Mutating a nanobody against a DNA repair methyltransferase

The target is methylated-DNA--protein-cysteine methyltransferase from Actinomycetes: MTVTNTAYVDTTIGGLRVHSDGAAVVAIDFDAEPEEPDTTGDPVLEAAVTQLREYFAGERTDFDLPLGPRKGSAFQRAVWKELAAIPFGETATYGEIAARLELGPFGARAVGSANASNPIPVVVPCHRVVGANGTLTGYAGGLHRKQTLLDLERGPGLF

The starting binder is a nanobody (VHH) of 122 residues: QVQLVESGGGLVQAGGSLRLSCAASGRTDGIIAVGWFRQAPGKERDIVAAIGWSDGSTYYADSVKGRFTISRDNAKNTVYLQMNSLKPEDTAVYYCNALADDDAKDRYYYSWGQGTQVTVSS

Here is the predicted structure of the unmutated complex.
């Protein structure tokens, strides 16, 4: 039986629920109902809550957390690994990710599908993948959240 | 692994229509996406259209937008390419290609069909 602990984090993109198995962060859900956070006995969960609060406060640009998205296919995991390499404040196109994975001409669509299935959004930065010409496409938490995260990472000069 | 068999090619007059089929068999549960490619004599193999296996998202090359439609029949594990308003420039061997996961080897791969000839006469 896999026991997971959860904690709610209030953020500028709404409530998030972080899931930890005690050794790693395994998921983050959007649209979480408010709850009193309790990270007792789970240092990974405590670190995740702290780092997420710092990130949304503009005080952190990188996460230092053990991550455990073990359930994806080989293709999904390959895409998620490439997402993790996109630096704070930068973006990559679906086509650029596909090229790094040597996927050929229709790979950008497959990358988009894998990007949308990312179980640990924000920390694994699927919001940093954009369409050609910088257009926003597909995001599991909705395009308004994707835009908010990109704006936060660009800083006050919006643009 | 997944096997692909194309059918539906042939000779058609310009302005006509053809429907290509790509039947998938074997380990189809790992398919990520299926595409149609074509290769005219003396040319490289180019993508024509593609469809995501689970989400149905589509892609079309600019040269075929508005004329060709890619679709999938889930019950038959078959991908179709409806080709309308055909032009002599569409003459090529058309190949079906799948991008798929191989969970047993923890890798992903491409699988190609054998190709089907489409000839569009003036």
């Amino acid at each position: 039986m896999t026991v997971t602990n959860t904690a709610y984090v209030d953020t500028t993109i709404g409530g998030l629920r972080v899931h930890s198995d005690g050794a790693a962060v395994v998921a983050i859900d959007f649209d979480a109902e408010p709850e009193e956070p309790d990270t007792t006995g789970d240092p990974v969960l405590e670190a995740a809550v702290t780092q997420l609060r710092e990130y949304f406060a503009g005080e952190r640009t990188d996460f230092d957390l053990p991550l455990g998205p073990r359930k994806g296919s080989a293709f999904q995991r390959a895409v998620w690994k490439e997402l993790a390499a996109i630096p704070f404040g930068e973006t990559a196109t679906y086509g650029e990710i596909a090229a790094r994975l040597e996927l050929g001409p229709f790979g950008a669509r497959a990358v988009g599908s894998a990007n949308a299935s990312n179980p640990i959004p924000v920390v694994v930065p699927c919001h940093r993948v954009v369409g050609a010409n910088g257009t926003l496409t597909g995001y599991a938490g909705g395009l308004h959240r994707k835009q908010t995260l990109l704006d936060l990472e660009r800083g006050p000069g919006l643009f | 692994q997944v096997q692909l068999v194309e059918s539906g090619g042939g000779l058609v007059q310009a302005g006509g229509s053809l429907r290509l089929s790509c039947a998938a068999s074997g380990r189809t549960d790992g398919i990520i996406a299926v595409g149609w490619f074509r290769q005219a004599p003396g040319k490289e193999r180019d993508i024509v259209a593609a469809i995501g296996w689970s989400d149905g998202s589509t892609y079309y090359a600019d040269s075929v937008k508005g004329r060709f439609t890619i679709s999938r029949d889930n019950a038959k594990n078959t991908v179709y390419l409806q080709m309308n308003s055909l032009k002599p420039e569409d003459t090529a061997v058309y190949y079906c290609n799948a991008l798929a996961d191989d969970d047993a080897k923890d890798r992903y791969y491409y699988s190609w069909g054998q190709g089907t000839q489409v000839t569009v006469s003036s």

The site on the target spans two stretches. One comprises loop residue S73 and helical residues A74, F75, R77 and A78. The other runs from helical L101, through a loop bearing E102, L103, P105, F106 and G107, to helical R109, A110 and S113.

All structures and binding effects described here are computed, not measured. Each round mutates the template, meaning the best design so far. Residues are numbered sequentially along each chain rather than by an antibody scheme.

1. With D101→K in the binder's CDR3, the target is predicted to be engaged worse than by the template, here the starting design. The mutation replaces a short acidic side chain with a long basic one. Neither design has a reliable pose on the target, so contacts cannot explain the loss. D101 stays.

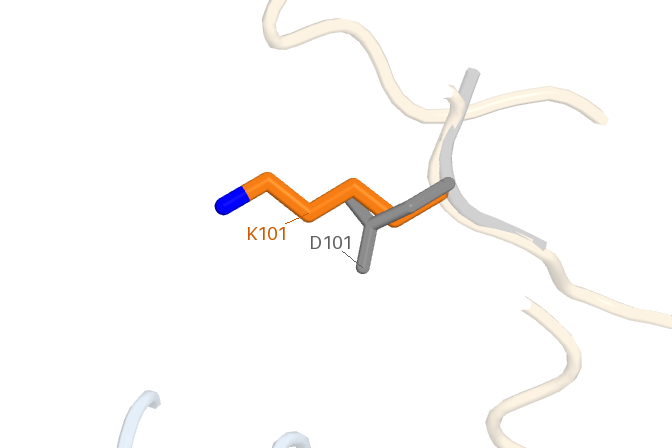
D101→K is shown with the old binder laid onto the new pose, the old side chain gray and the new one orange; target residues, blue in close-ups, are too distant to be drawn. Each close-up shows one of several predicted models, with close polar atoms joined by dashes; the text goes by what most predictions agree on, which may be fewer bonds.

2. Computationally, the binder carrying Y108→W binds comparably to the template. This CDR3 position remains aromatic while gaining a larger ring system. The binder's placement is uncertain with either residue, leaving no contacts to compare, and the template keeps Y108.

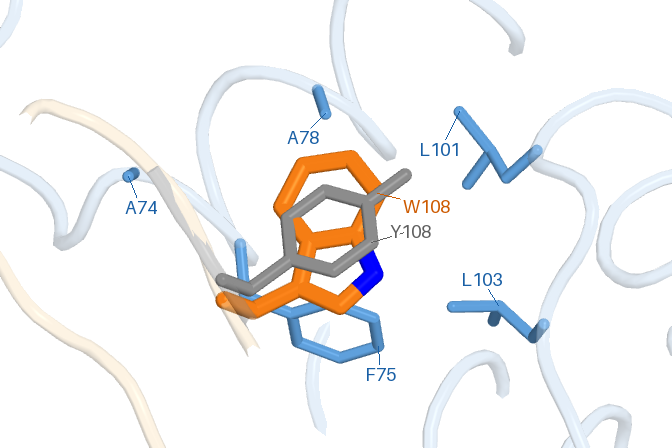
Y108→W is shown with target residues A74, F75, A78, L101 and L103.

3. The predicted affinity of the Y59→L variant, set against the template, comes out about even. Leucine removes a ring and a hydroxyl from this CDR2 position, but neither version settles into a dependable pose that would show what those groups do. The mutation is set aside.

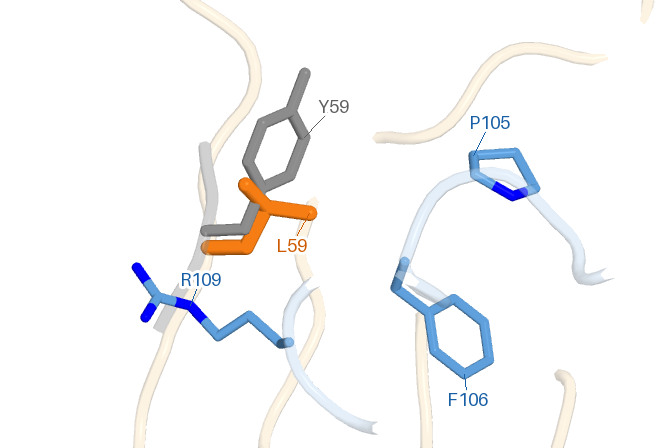
Y59→L is shown with target residues P105, F106 and R109.

4. With A33→V in place, the target is modelled as engaged about as well as by the template. Valine adds a little branched, nonpolar bulk to CDR1. How the binder sits remains unresolved, and the starting design continues as the template.

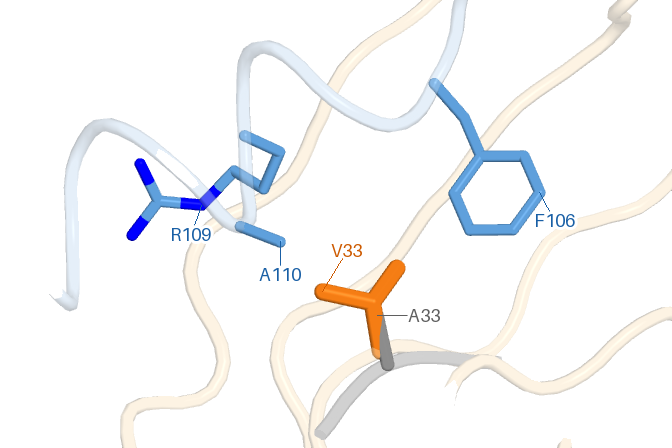
A33→V is shown with target residues F106, R109 and A110.

5. Computationally, the binder carrying Y108→H + Y110→E binds unfavorably compared with the template. Two CDR3 tyrosines give way to a smaller polar ring and an acid. Lost hydrophobic surface is a plausible cause, but there is no trustworthy pose before or after, and the two effects cannot be separated. Both mutations are dropped.

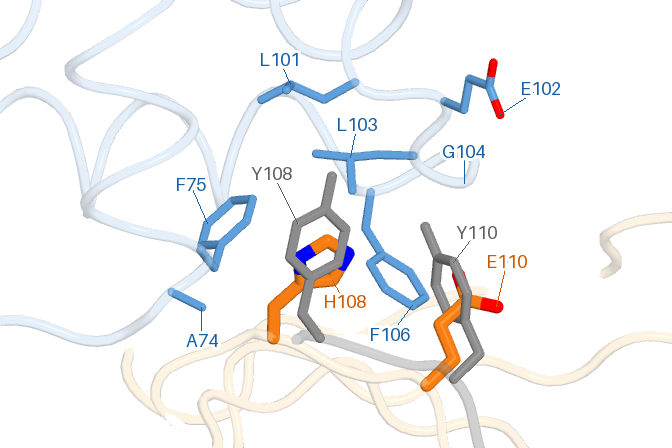
Y108→H + Y110→E is shown with target residues including A74, F75, L101, L103 and F106.

6. The predicted affinity of the G52→L + R107→Y variant comes out ahead of the template's. A credible pose now appears. In CDR2, where glycine offers no side chain, L52 rests against target A110, while Y107 in CDR3 only grazes target A74. The contacts suggest that leucine supplies a useful nonpolar anchor on the helix, although the gain belongs to the pair, since neither mutation is tried alone. Both enter the template.

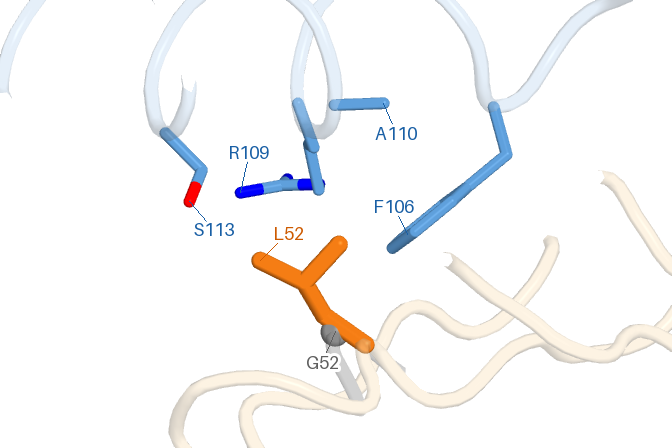
G52→L is shown with target residues F106, R109, A110 and S113.

7. With L52→E in place, the target is predicted to be engaged far worse than by the template. Leucine lies against target A110, whereas the glutamate variant has no reliable placement. Alanine's methyl group offers nothing to compensate a carboxylate for leaving water, which probably makes this a poor spot for an acid, even with target R109 nearby. L52 stays.

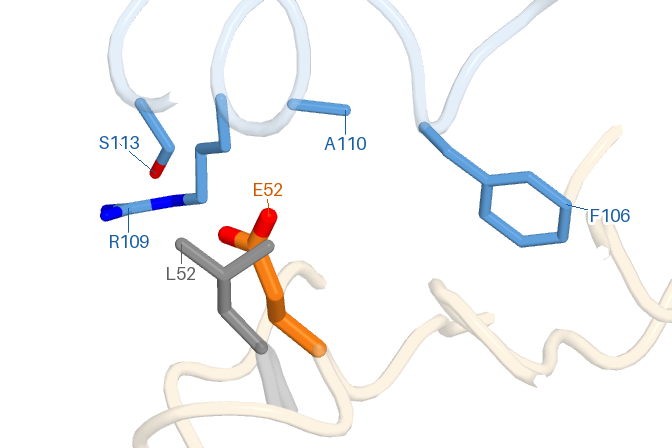
L52→E is shown with target residues F106, R109, A110 and S113.

8. Computationally, the binder carrying A33→E binds favorably compared with the template. This CDR1 residue lies against target F106 both before and after, and binder Y108 loses a hydrogen bond to the backbone of target L101, so the contacts do not readily explain the gain. Glutamate's longer chain may cover the ring better, or its charge may complement nearby target R109, though no salt bridge appears. The neutral valine of round 4 belongs to a different template and is an imperfect comparison. E33 is carried forward.

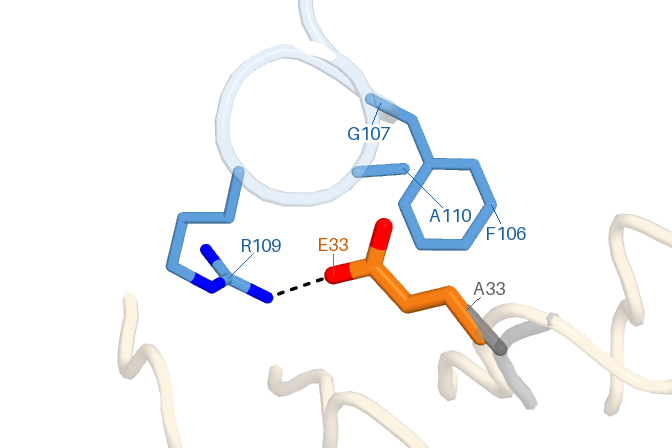
A33→E is shown with target residues F106, G107, R109 and A110.

9. The predicted affinity of the L52→V variant, set against the template, comes out far behind. In this template the CDR2 leucine packs against both R109 and A110 of the target, while valine, one carbon shorter, merely brushes R109. Together with round 7, this suggests that position 52 needs both reach and nonpolar character: glutamate has the first, valine the second, and leucine both. L52 is retained.

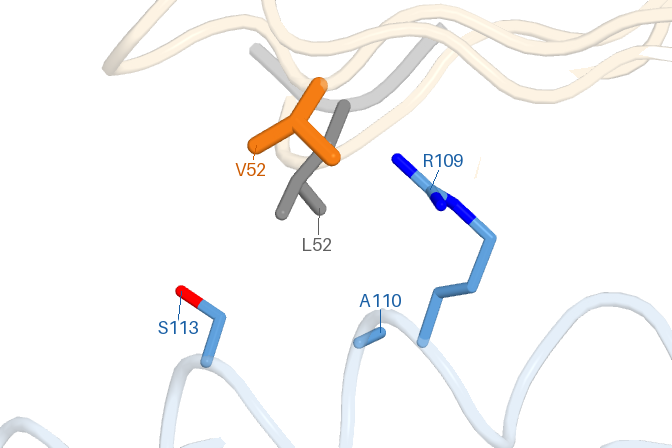
L52→V is shown with target residues R109, A110 and S113.

10. With V34→S in place, the target is expected to be engaged about as well as by the template. This CDR1 valine makes only glancing contact with target F106, and serine makes no lasting contact at all. There seems to be little at the interface to lose here, even directly beside E33. The template keeps V34.

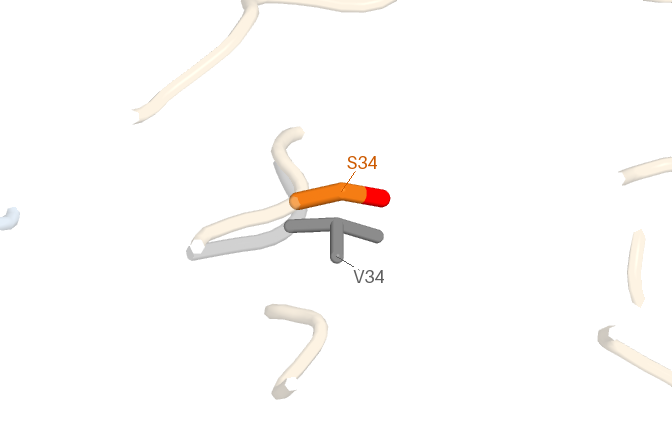
V34→S is shown with no target residue close enough to be drawn.

11. Computationally, the binder carrying Y110→L binds favorably compared with the template. The CDR3 tyrosine packs against target L103 and F106 and hydrogen-bonds to the L103 backbone. Leucine keeps the packing without that bond. Elsewhere, binder L99 gains contact with target F106, and binder S54 loses its hydrogen bond to target S113. The smaller side chain may let CDR3 fit the hydrophobic loop more closely, outweighing polar contacts that water could replace. L110 joins the template.

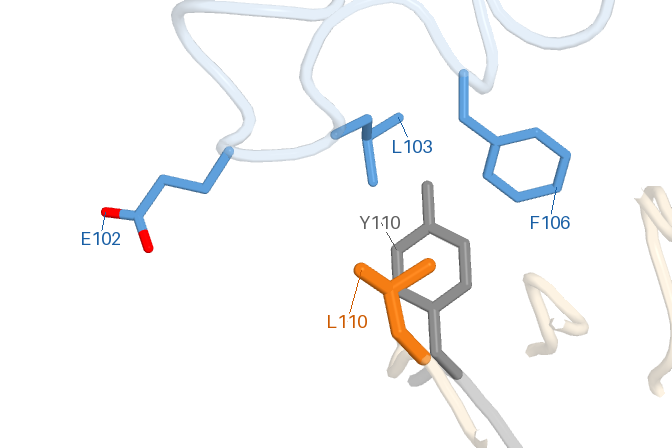
Y110→L is shown with target residues E102, L103 and F106.

12. The predicted affinity of the S57→V + Y108→E variant comes out far behind the template's. Beforehand, S57 in CDR2 scarcely reaches target R109, while Y108 in CDR3 lies against target F75 and A78. Afterward, the binder cannot be placed with confidence. Putting a charge against that nonpolar patch is the likelier cause, but a contribution from V57 cannot be excluded. Neither mutation is kept.

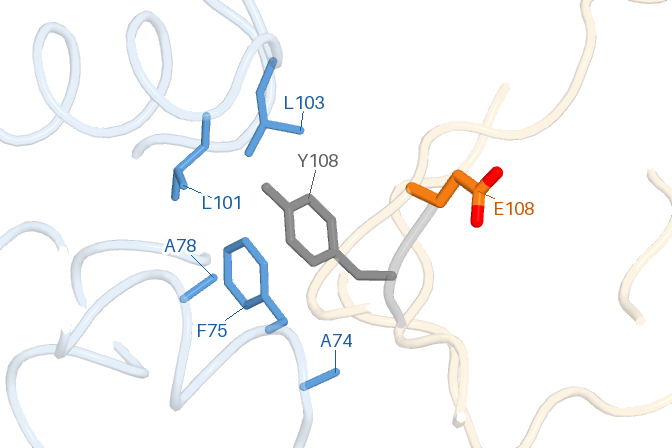
Y108→E is shown with the variant laid onto the earlier design's pose, beside target residues A74, F75, A78, L101 and L103.

13. With Y108→F in place, the target is predicted to be engaged about as well as by the template. Phenylalanine preserves the contacts with target F75 and A78 and adds target L101, while binder I47 loses touch with target P105. The ring therefore appears to matter more than the hydroxyl. With no clear gain, Y108 stays.

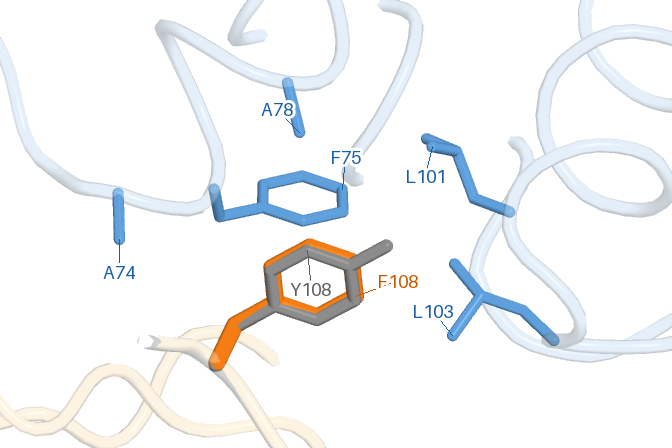
Y108→F is shown with target residues A74, F75, A78, L101 and L103.

14. Computationally, the binder carrying L99→K binds very unfavorably compared with the template. This CDR3 leucine nestles among target F75, L103 and F106, linking the two stretches of the site. With lysine, no dependable pose remains, presumably because a charged amine is costly to bury among nonpolar side chains. L99 is retained.

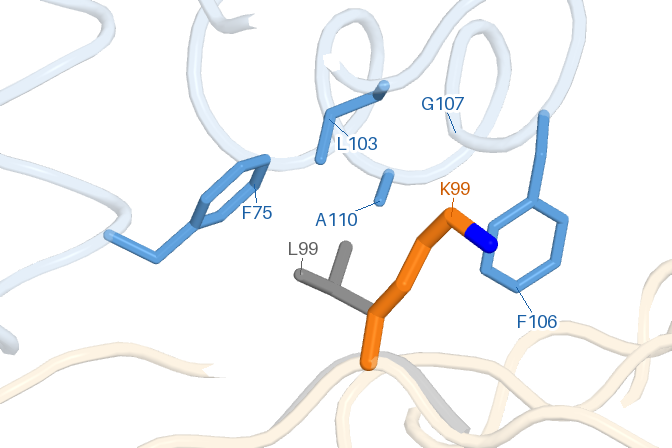
L99→K is shown with the variant laid onto the earlier design's pose, beside target residues F75, L103, F106, G107 and A110.

15. The predicted affinity of the G35→Q + Y59→F variant, set against the template, comes out behind. Both positions turn marginal contacts into fuller ones: Q35 in CDR1 packs against target F106 and hydrogen-bonds to its backbone, and F59 in CDR2 leans on target R109. Binder Y108 also gains target L103. However, binder E33 and A50 lose their packing with target F106, and binder I47 loses target P105. The added contacts may come at the expense of the existing fit around this loop, though neither mutation can be blamed alone. The template is unchanged.

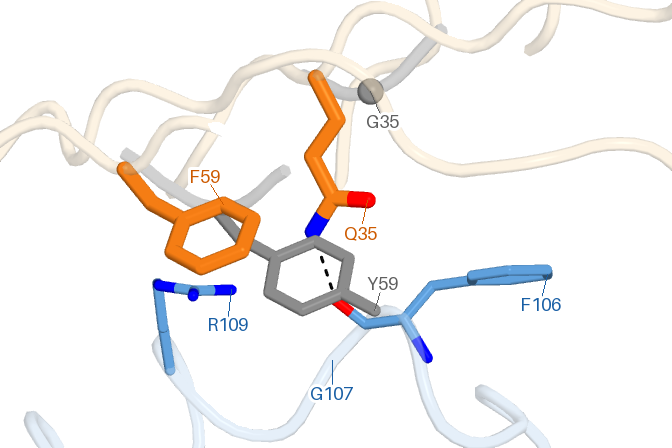
G35→Q + Y59→F is shown with target residues F106, G107 and R109.

The best design is the template from round 11, carrying A33→E + G52→L + R107→Y + Y110→L. It is predicted to bind far better than the starting design, and its interface is modelled with moderate confidence.

Its sequence is: QVQLVESGGGLVQAGGSLRLSCAASGRTDGIIEVGWFRQAPGKERDIVAAILWSDGSTYYADSVKGRFTISRDNAKNTVYLQMNSLKPEDTAVYYCNALADDDAKDYYYLSWGQGTQVTVSS

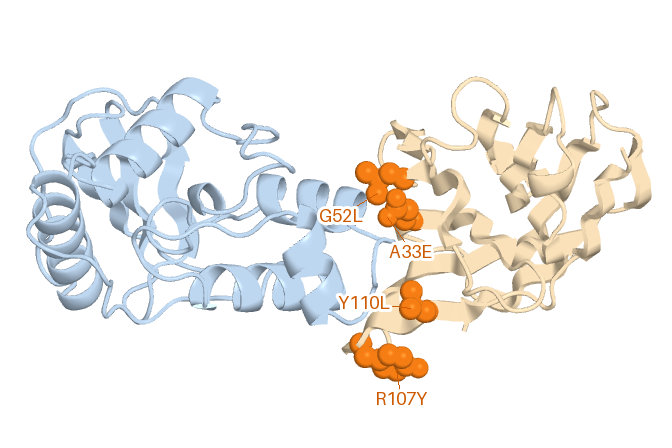
The whole final complex is shown with the target pale blue, the binder pale orange and the side chains that differ from the start as orange spheres.

Against this target, the predictions favor a binder that covers the hydrophobic surface formed by F75, L103 and F106. Binder L99 touches all three, L110 covers the latter two, and I32 meets F75. Binder E33, A50 and the framework residues F37 and I47 also surround target F106, with I47 reaching P105 as well. Leucine is favored over tyrosine at binder position 110, and glutamate over alanine at 33, although the reason for the latter is unclear.

On either side of this core, the predictions favor a nonpolar side chain with leucine's reach at binder position 52, against target R109 and A110, and an aromatic ring such as tyrosine or phenylalanine at 108, against target F75 and A78. Polar contacts complete the modelled interface. Binder D101 hydrogen-bonds to target S73 and the backbone of A74 and F75, which may explain why aspartate is preferred to lysine there. Binder D106 forms a salt bridge with target R77, and the backbone of binder T58 hydrogen-bonds to target R109, though no round tests either position.

The predictions argue against placing charge at binder positions 52 and 99, and probably 108, against shortening L52, and against reversing the charge of D101. They also discourage adding contacts at the cost of the packing already in place around target P105 and F106.